# Shaping an antibody Fv against a MazG-like protein

The target is a metagenomic protein annotated as containing the putative catalytic core domain of a MazG NTP pyrophosphohydrolase. The site is an almost entirely helical surface, where many charged side chains surround a few nonpolar ones. All structures and effects on binding described here are computed predictions, not laboratory measurements.

Target sequence: MEIGRIVVPEFEALVQRERVEQDDKWGVQNHTPYKWMTILTEELGELAQTILDLTKEADGSNRLTMVTESELIHVASVCKAMWESGKRQGWL

Starting Fv: VH: EVKLEESGGGLVQPGGSMKLSCVASGFPSKVGQVNWVRQSPEKGLDWVAEILSGPTSTVTHYAESVKGRFTISRDDSKNSVYLQMNNLRPEDTGIYYCTPIQNNNWYWGQGTLVTVSA VL: DVVMTQTPLSLPVSLGDQASISCRSSQSVVYSKGVTYLHWFLQKPGQSPKLLIYKASNRASGVPERFSGSGSGTDFTLKISRVEAEDLGVYFCSQTLGLVPTFGGGTKLEIK

This is the structural model for those sequences.
């Protein structure tokens, strides 16, 4: 058994699931690179806030790990949406 | 109006193969997320596989119990999703549902029965 | 995987009664910003499951107001304020936060 090496497809699936949900809800989003950077910066800030809130669960819950993973997935999803948007619009 | 129809189920011997089909129509937009979920009296509802399709990539993943034996795929020209099942075992017996998810709606077809028995 | 535990397994009621069904997850199913990936389904006899409540408390289209979902973290409740004959069947909870979606074992709502 390889320690920790078999979970690679899980990240791709979670990112793609988020992308599918976003497109279902908002449709195809075409923004300028500047608008995408603004969106990405917001998501990075949310990830940073989640990390800063580590170890403060009053009930002793371990759910902080899943919350951190969720914010990472959001950041990666914005990067993927920006890539797709740039390819459609021709600036990538 | 959303319509889902699964087909391809039946009786098969252990070690055999079977291909399930799901035809989906009437969705407001192209369906990007489709699962297969099965139901048996012994195990209840049991997720099997997922296909996630976007404009630049398609990702699949599988329950550990079926990994390497089952393959989910799609053909958009036919509005269809498939589940190829190989090396079937008695514990794979159940009703198989095609379950698209779109905009907080989790749709279920009527199901197709797969029976794996000697 | 996240284990979903439902209680009771069987819930006998008279028509017009209030019913309450519990679902507990082995881990929190709350996503970032408080979004809860916990859902309820009803499977009527001889039918496939149908979505009843999504994201803990939102009624699916066409679901009567007598159905309500509540809870947070790991403990969730489905309530039916006045049971009608069309409400009979098996209720399932499910989580979709993890990579592997999982389901509760079901609660059968039946007439006394």
């Amino acid at each position: 058994m390889e320690i920790g090496r078999i979970v690679v497809p899980e990240f791709e699936a979670l990112v793609q699931r988020e992308r599918v949900e976003q497109d279902d809800k908002w449709g195809v989003q075409n923004h300028t690179p500047y608008k995408w950077m603004t969106i990405l910066t917001e998501e990075l800030g949310e990830l940073a806030q989640t990390i800063l809130d580590l170890t403060k669960e009053a009930d002793g819950s371990n759910r902080l790990t899943m919350v951190t993973e969720s914010e990472l997935i959001h950041v990666a999803s914005v990067c993927k949406a920006m890539w797709e948007s740039g390819k459609r619009q021709g600036w990538l | 109006e959303v319509k889902l129809e699964e087909s391809g189920g039946g009786l098969v011997q252990p070690g055999g193969s079977m291909k399930l089909s799901c035809v989906a129509s009437g969705f407001p937009s192209k369906v990007g997320q489709v699962n297969w979920v099965r139901q048996s009296p012994e195990k209840g509802l049991d997720w099997v596989a997922e296909i996630l399709s976007g404009p630049t990539s398609t990702v699949t993943h599988y329950a550990e119990s079926v990994k390497g034996r089952f393959t989910i795929s799609r053909d958009d020209s036919k509005n269809s999703v498939y589940l190829q099942m190989n090396n079937l075992r008695p514990e794979d017996t159940g009703i198989y549902y095609c379950t698209p998810i779109q905009n907080n709606n989790w749709y279920w077809g009527q199901g197709t029965l797969v029976t794996v028995s000697a | 995987d996240v284990v979903m535990t439902q209680t009771p397994l069987s819930l006998p009621v008279s028509l017009g009664d209030q019913a309450s069904i519990s679902c507990r997850s082995s881990q929190s199913v709350v996503y970032s910003k408080g979004v809860t990936y916990l859902h309820w389904f009803l499977q009527k006899p001889g039918q496939s499951p149908k979505l009843l409540i999504y994201k803990a408390s939102n009624r699916a289209s066409g679901v009567p107001e007598r159905f309500s979902g509540s809870g947070s973290g790991t403990d969730f409740t489905l309530k039916i304020s006045r049971v009608e004959a069309e409400d009979l069947g098996v209720y399932f909870c499910s989580q979709t936060l993890g990579l592997v979606p999982t389901f509760g074992g079901g609660t059968k709502l039946e007439i006394k």

Numbering is sequential along each chain and follows no antibody scheme. Binder residues are marked heavy or light, and residues without a chain label belong to the target. Each mutant is made from, and compared with, the best design so far, called the parent.

## CDR-H2 and the light-chain loops

Here heavy L52H sharply lowers predicted binding. Heavy Leu52, in CDR-H2, rests against target Ala13, Gln16 and Arg17, and with histidine there the Fv cannot be placed reliably. A flat, polar ring is probably a poor substitute for leucine's branched hydrocarbon on this helix face.

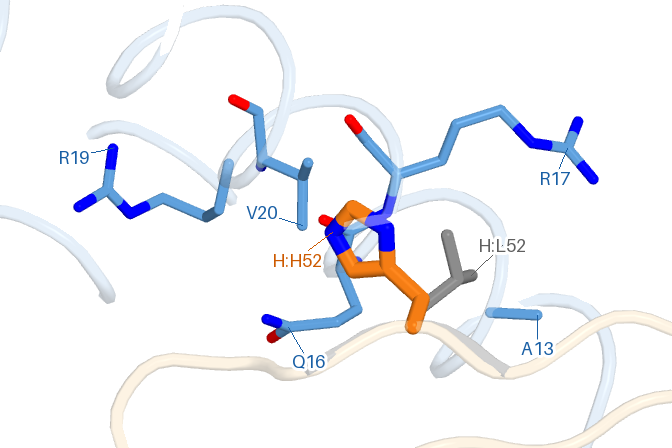
Heavy L52H is overlaid on the parent's pose near Ala13, Gln16 and Arg17, with the old side chain gray, the new one orange and target residues blue. Dashes in these pictures mark polar contacts in a single prediction; the discussion ignores those that don't recur across predictions.

Introduced together, heavy S53D + light Y31Q leave predicted affinity about the same. Heavy position 53 only grazes Gln16 and Val20 as either residue. In CDR-L1, light Tyr31 lies against Ser70 and His74 and hydrogen bonds to both, whereas glutamine merely leans on His74. Those bonds seem dispensable, unless the replacements offset each other. The parent stays.

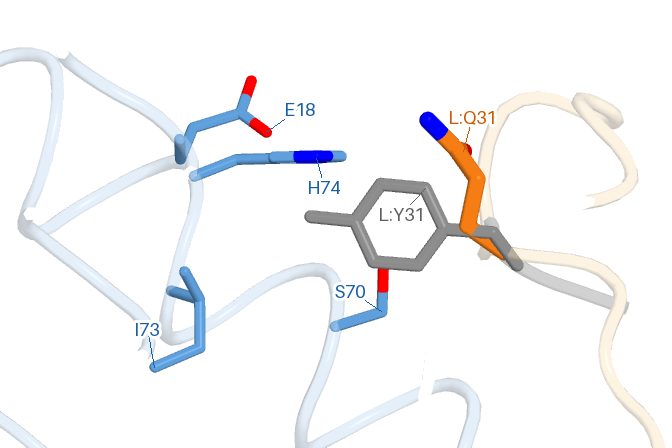
Light Y31Q is shown with target Ser70, Ile73 and His74.

The outcome of light L97T is a large improvement in modelled engagement. This CDR-L3 position touches Met66 before and after, and the differences appear in CDR-L1. Light Tyr31 gains contact with Met66, light Lys33 settles against Glu71, and light Ser32 moves its hydrogen bond from Glu71 to His74. The smaller threonine may let the neighbouring loop seat better. This mutant becomes the parent.

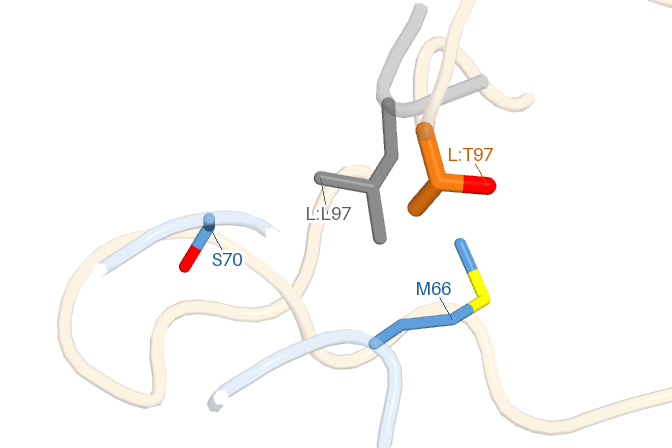
Light L97T is shown with target Met66 and Ser70.

The light L99F mutant falls far short of its parent in the prediction. Light Leu99 nestles against Glu10 and Leu14 while its backbone hydrogen bonds to Arg17. Phenylalanine yields no trustworthy arrangement of the complex. Both side chains are hydrophobic, so size or shape is the likely problem.

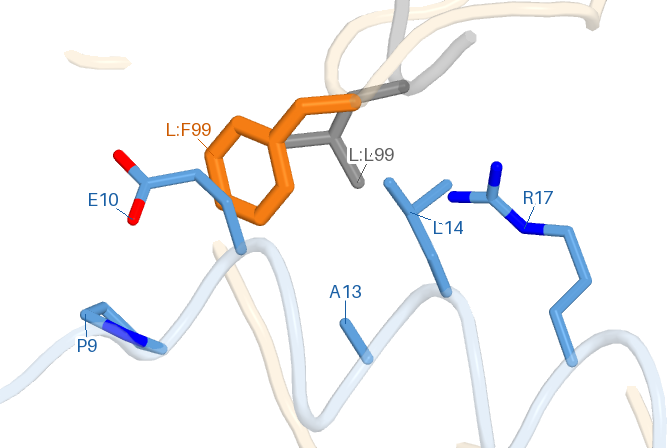
Light L99F is shown with target Glu10, Ala13, Leu14 and Arg17.

## CDR-H3 and the acidic patch facing CDR-L1

For heavy N103W, predicted binding is down. Heavy Asn103, in CDR-H3, lies on Asp24 and hydrogen bonds to the backbone of Asp24 and Lys25. Tryptophan leans on Lys25 and bonds to Asp24 through its own backbone instead. Its extra surface apparently does not repay the loss of a small amide suited to exposed main chain.

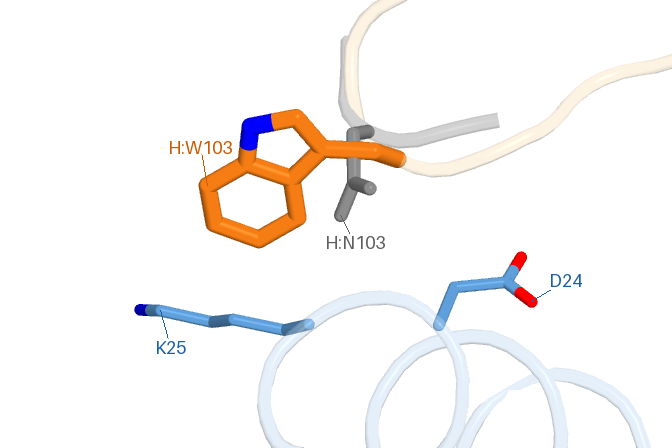
Heavy N103W is shown with target Asp24 and Lys25.

Against the parent, light K33N + G34L ranks far lower for predicted binding. Light Lys33 forms salt bridges with Glu43, Glu46 and Glu71, and light Gly34 just brushes Val67. The mutant has no dependable docked position. Removing a positive charge from this acidic cluster is a plausible cause, but leucine could also crowd or strain the loop, and the two effects cannot be separated.

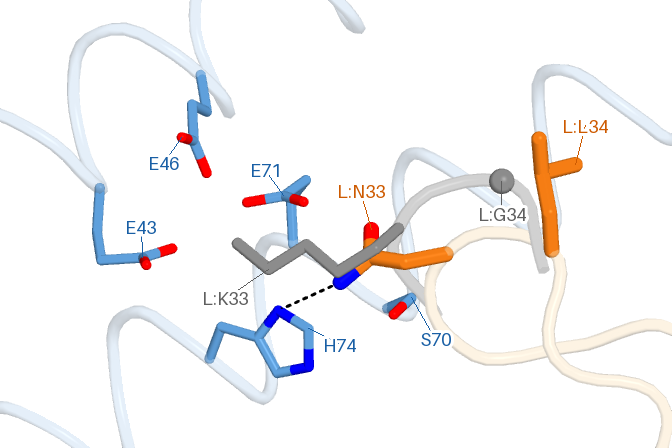
Light K33N + G34L is shown with target Glu43, Glu46, Glu71 and His74.

## Around the helix carrying Gln16 and Arg17

Here heavy L52Y lowers predicted binding. Tyrosine keeps leucine's contacts with Gln16 and Arg17 but loses Ala13 and the backbone hydrogen bond to Gln16. Arg17 also gives up its salt bridge with heavy Glu50 and trades the backbone of light Leu99 for that of light Thr96. As with histidine, a ring seems to fit less well than leucine.

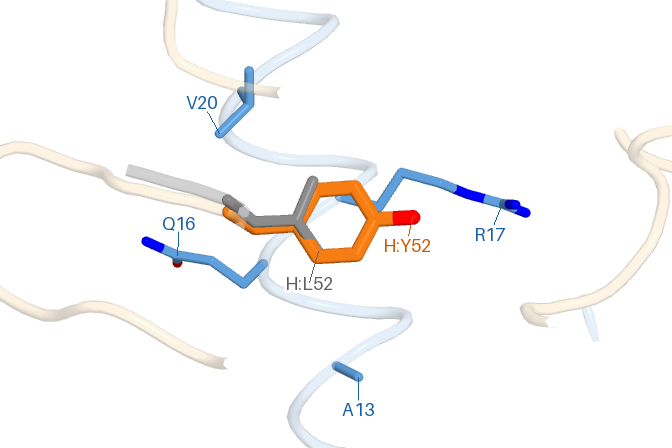
Heavy L52Y is shown with target Ala13, Gln16, Arg17 and Val20.

Introduced into the binder, heavy S57Y conserves computed affinity. Tyrosine retains serine's hydrogen bond to Lys80. The backbone bonds from heavy positions 52 and 57 to Gln16 disappear, as does the bond from heavy Thr56 to Glu84, but heavy Ser53 gains a backbone bond to Gln16 that may partly compensate. The replacement is not kept.

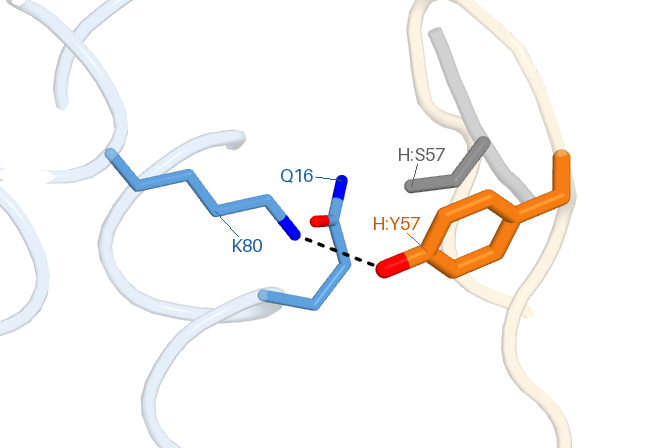
Heavy S57Y is shown with target Gln16 and Lys80.

The outcome of light G98E is a large loss of modelled engagement. The backbone of light Gly98 hydrogen bonds to Arg17, whereas glutamate loses that bond and only skims Met66. In CDR-L1, light Ser32 also lets go of His74. In this parent, the added side chain appears to disturb how the light chain sits.

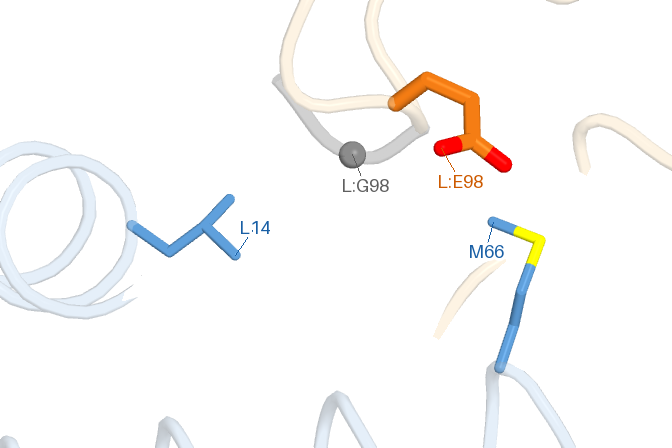
Light G98E is shown with target Leu14 and Met66.

The heavy G32Y mutant is predicted to underperform the parent by a wide margin. Heavy Gly32, in CDR-H1, scarcely reaches Val20, and tyrosine makes real contact with it. However, heavy Asn103 changes how it bonds to Asp24, and light Lys33 no longer rests on Glu71. These modest shifts do not fully explain the loss, though the loop may need glycine's small size or flexibility.

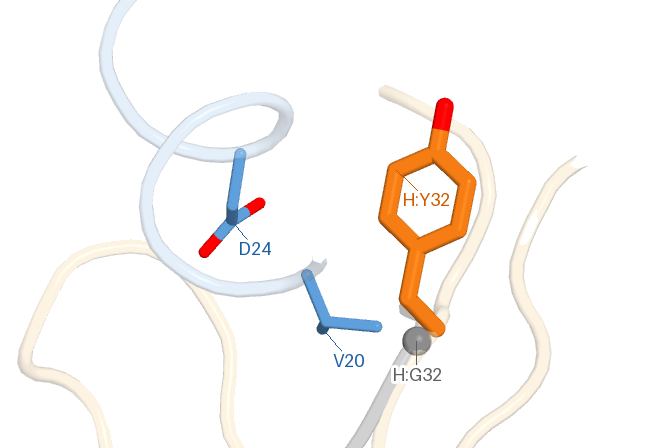
Heavy G32Y is shown with target Val20 and Asp24.

For heavy V59S, expected binding is down. Heavy Val59 covers Glu12, Ala13 and Gln16, while serine makes only glancing contact with the last two. Even a polar helix offers carbon surface to bury, and valine's methyl groups probably do that better than a small hydroxyl side chain.

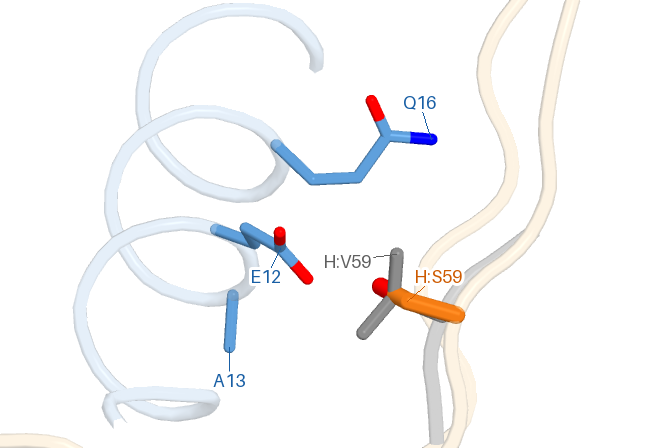
Heavy V59S is shown with target Glu12, Ala13 and Gln16.

## CDR-H2 and the helix carrying Glu84

Compared with the parent, heavy P55E ranks higher for predicted binding. Heavy Pro55 simply rests against Glu84. Glutamate keeps that contact and adds a salt bridge to Arg88, which seems to outweigh having its negative charge close to Glu84. The replacement is carried forward.

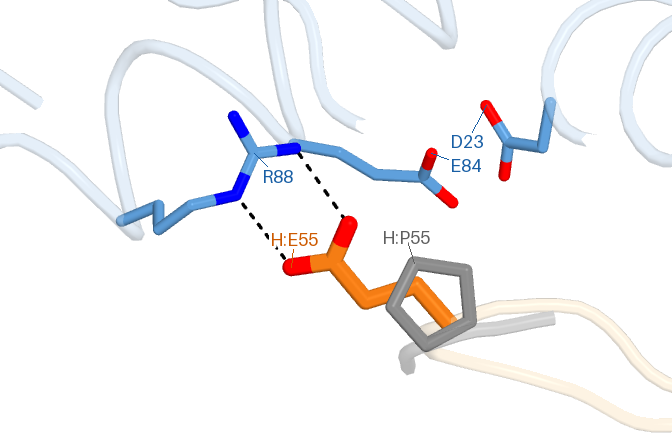
Heavy P55E is shown with target Asp23, Glu84 and Arg88.

Here heavy E50M + G54N raises predicted binding. Heavy Gly54 hardly meets the target, but asparagine hydrogen bonds to both Gln16 and Glu84, and heavy Glu55 is no longer close to Glu84's like charge. Heavy Met50 has no stable target contact, so the salt bridge from heavy Glu50 to Arg17 is gone. Arg17 also loses its bond to light Leu99 and gains contact with heavy Gln33. The bridging amide is an attractive explanation, but neither replacement is tested alone. Both enter the parent.

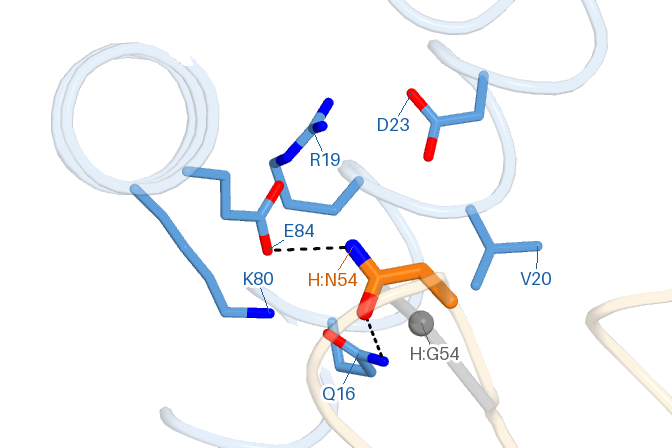
Heavy G54N is shown with target Gln16, Val20, Lys80 and Glu84.

## Heavy and light loops near Ala13 and Arg17

Introduced together, heavy L52R + light Y31I severely compromise predicted affinity. In the parent, heavy Leu52 lies across Ala13, Gln16 and Arg17, and light Tyr31 meets Met66 and Ser70. The mutant gives no reliable complex to inspect. Arginine would bring positive charge beside Arg17 at a position already sensitive to change, although the isoleucine may contribute too.

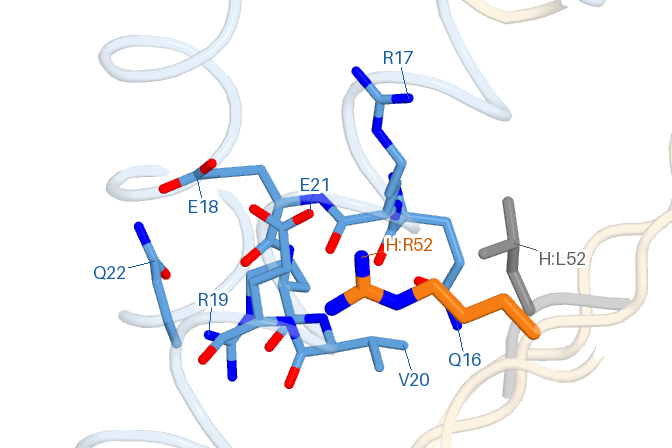
Heavy L52R is overlaid on the parent's pose near target Gln16, Arg17, Val20 and Glu21.

The outcome of light L99K is a steep loss of modelled engagement. Light Leu99 now contacts Glu10, Ala13 and Leu14, and with lysine the Fv's placement becomes uncertain. Glu10 might look like a partner for a positive charge, but this result and the phenylalanine mutant together suggest a spot suited to a compact aliphatic group.

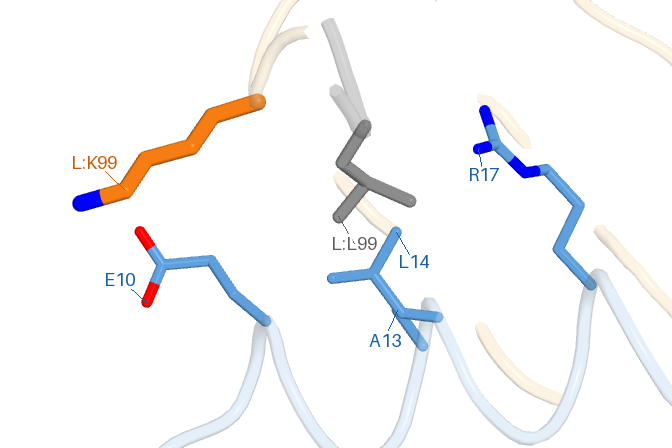
Light L99K is overlaid on the parent's pose near target Glu10, Ala13, Leu14 and Arg17.

The heavy S53N + S57L mutant underperforms the parent in the prediction. Heavy position 53 remains at the fringe of Gln16 and Val20. Heavy Leu57 gains contact with Gln16 but cannot make serine's hydrogen bond to Lys80, and heavy Leu52 loses its Ala13 contact and its bond to Gln16. The tolerated tyrosine at heavy position 57 keeps the Lys80 bond, so a hydroxyl may matter, though this pair does not isolate it.

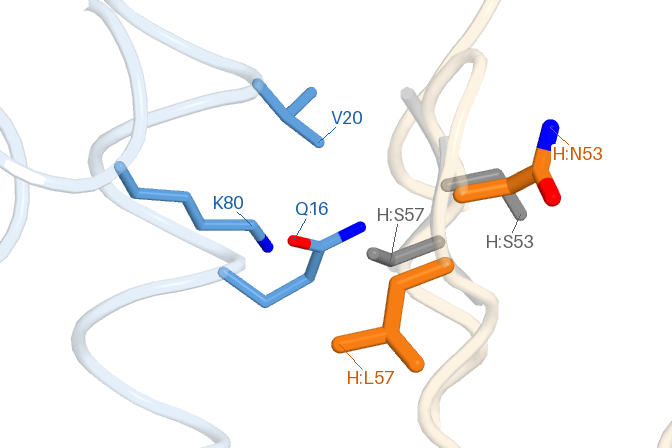
Heavy S53N + S57L is shown with target Gln16, Val20 and Lys80.

For heavy Q33W, predicted binding is flat. Heavy Gln33 lies against Arg17, and tryptophan extends that contact to Glu21. There seems to be room for a large ring here but little reward for it, so the parent keeps glutamine.

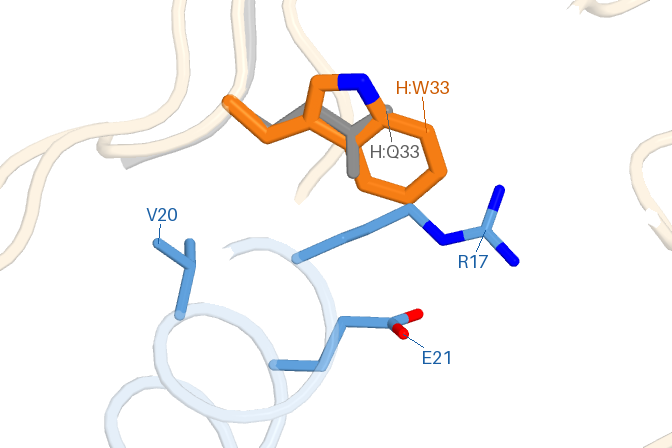
Heavy Q33W is shown with target Arg17, Val20 and Glu21.

Made in the current parent, light G98E ranks about equally for predicted binding and is not adopted. This time glutamate preserves the backbone hydrogen bond to Arg17 and rests on Met66, while light Thr97 adds its own backbone bond to Arg17. The earlier parent, in which this replacement is so costly, differs only at heavy positions 50, 54 and 55. Perhaps removing heavy Glu50 makes another acid near Arg17 easier to accommodate.

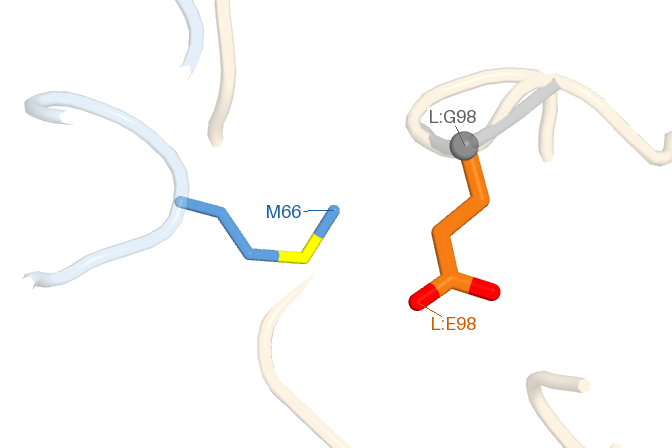
Light G98E is shown with target Met66.

## The whole interface

The best design carries light L97T and heavy E50M + G54N + P55E. Its predicted binding is far better than that of the starting Fv, and its interface is modelled with confidence.

Final Fv: VH: EVKLEESGGGLVQPGGSMKLSCVASGFPSKVGQVNWVRQSPEKGLDWVAMILSNETSTVTHYAESVKGRFTISRDDSKNSVYLQMNNLRPEDTGIYYCTPIQNNNWYWGQGTLVTVSA VL: DVVMTQTPLSLPVSLGDQASISCRSSQSVVYSKGVTYLHWFLQKPGQSPKLLIYKASNRASGVPERFSGSGSGTDFTLKISRVEAEDLGVYFCSQTTGLVPTFGGGTKLEIK

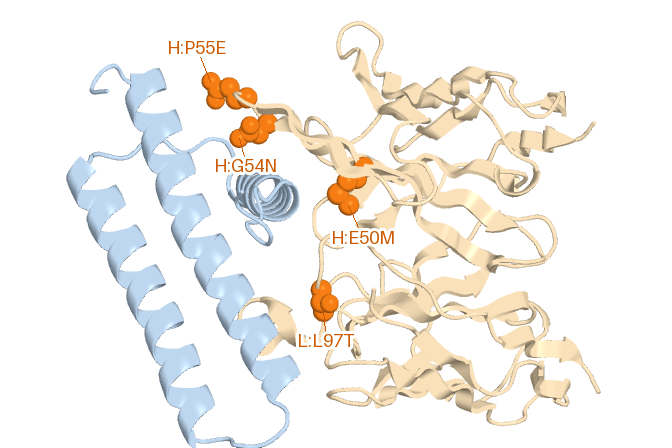
The final complex is shown with the target pale blue, the binder pale orange and the side chains that differ from the start as orange spheres.

The predictions favor compact aliphatic side chains against the helix running from Glu10 to Arg17: leucine at heavy 52 and light 99, and valine at heavy 59. Around them they favor matched polar groups. Heavy Glu55 pairs with Arg88, heavy Asn103 bonds to the backbone at Asp24, and threonine serves much better than leucine at light 97. On the less direct evidence of paired replacements, they also favor light Lys33 in the acidic cluster, a hydroxyl at heavy 57 for Lys80, and heavy Asn54, alongside heavy Met50, to bridge Gln16 and Glu84.

They disfavor rings or positive charges in place of the two leucines, and bulky aromatics at heavy 32 or 103. At light 98, they favor keeping the backbone bond to Arg17, which glycine does in both parents examined and glutamate in only one.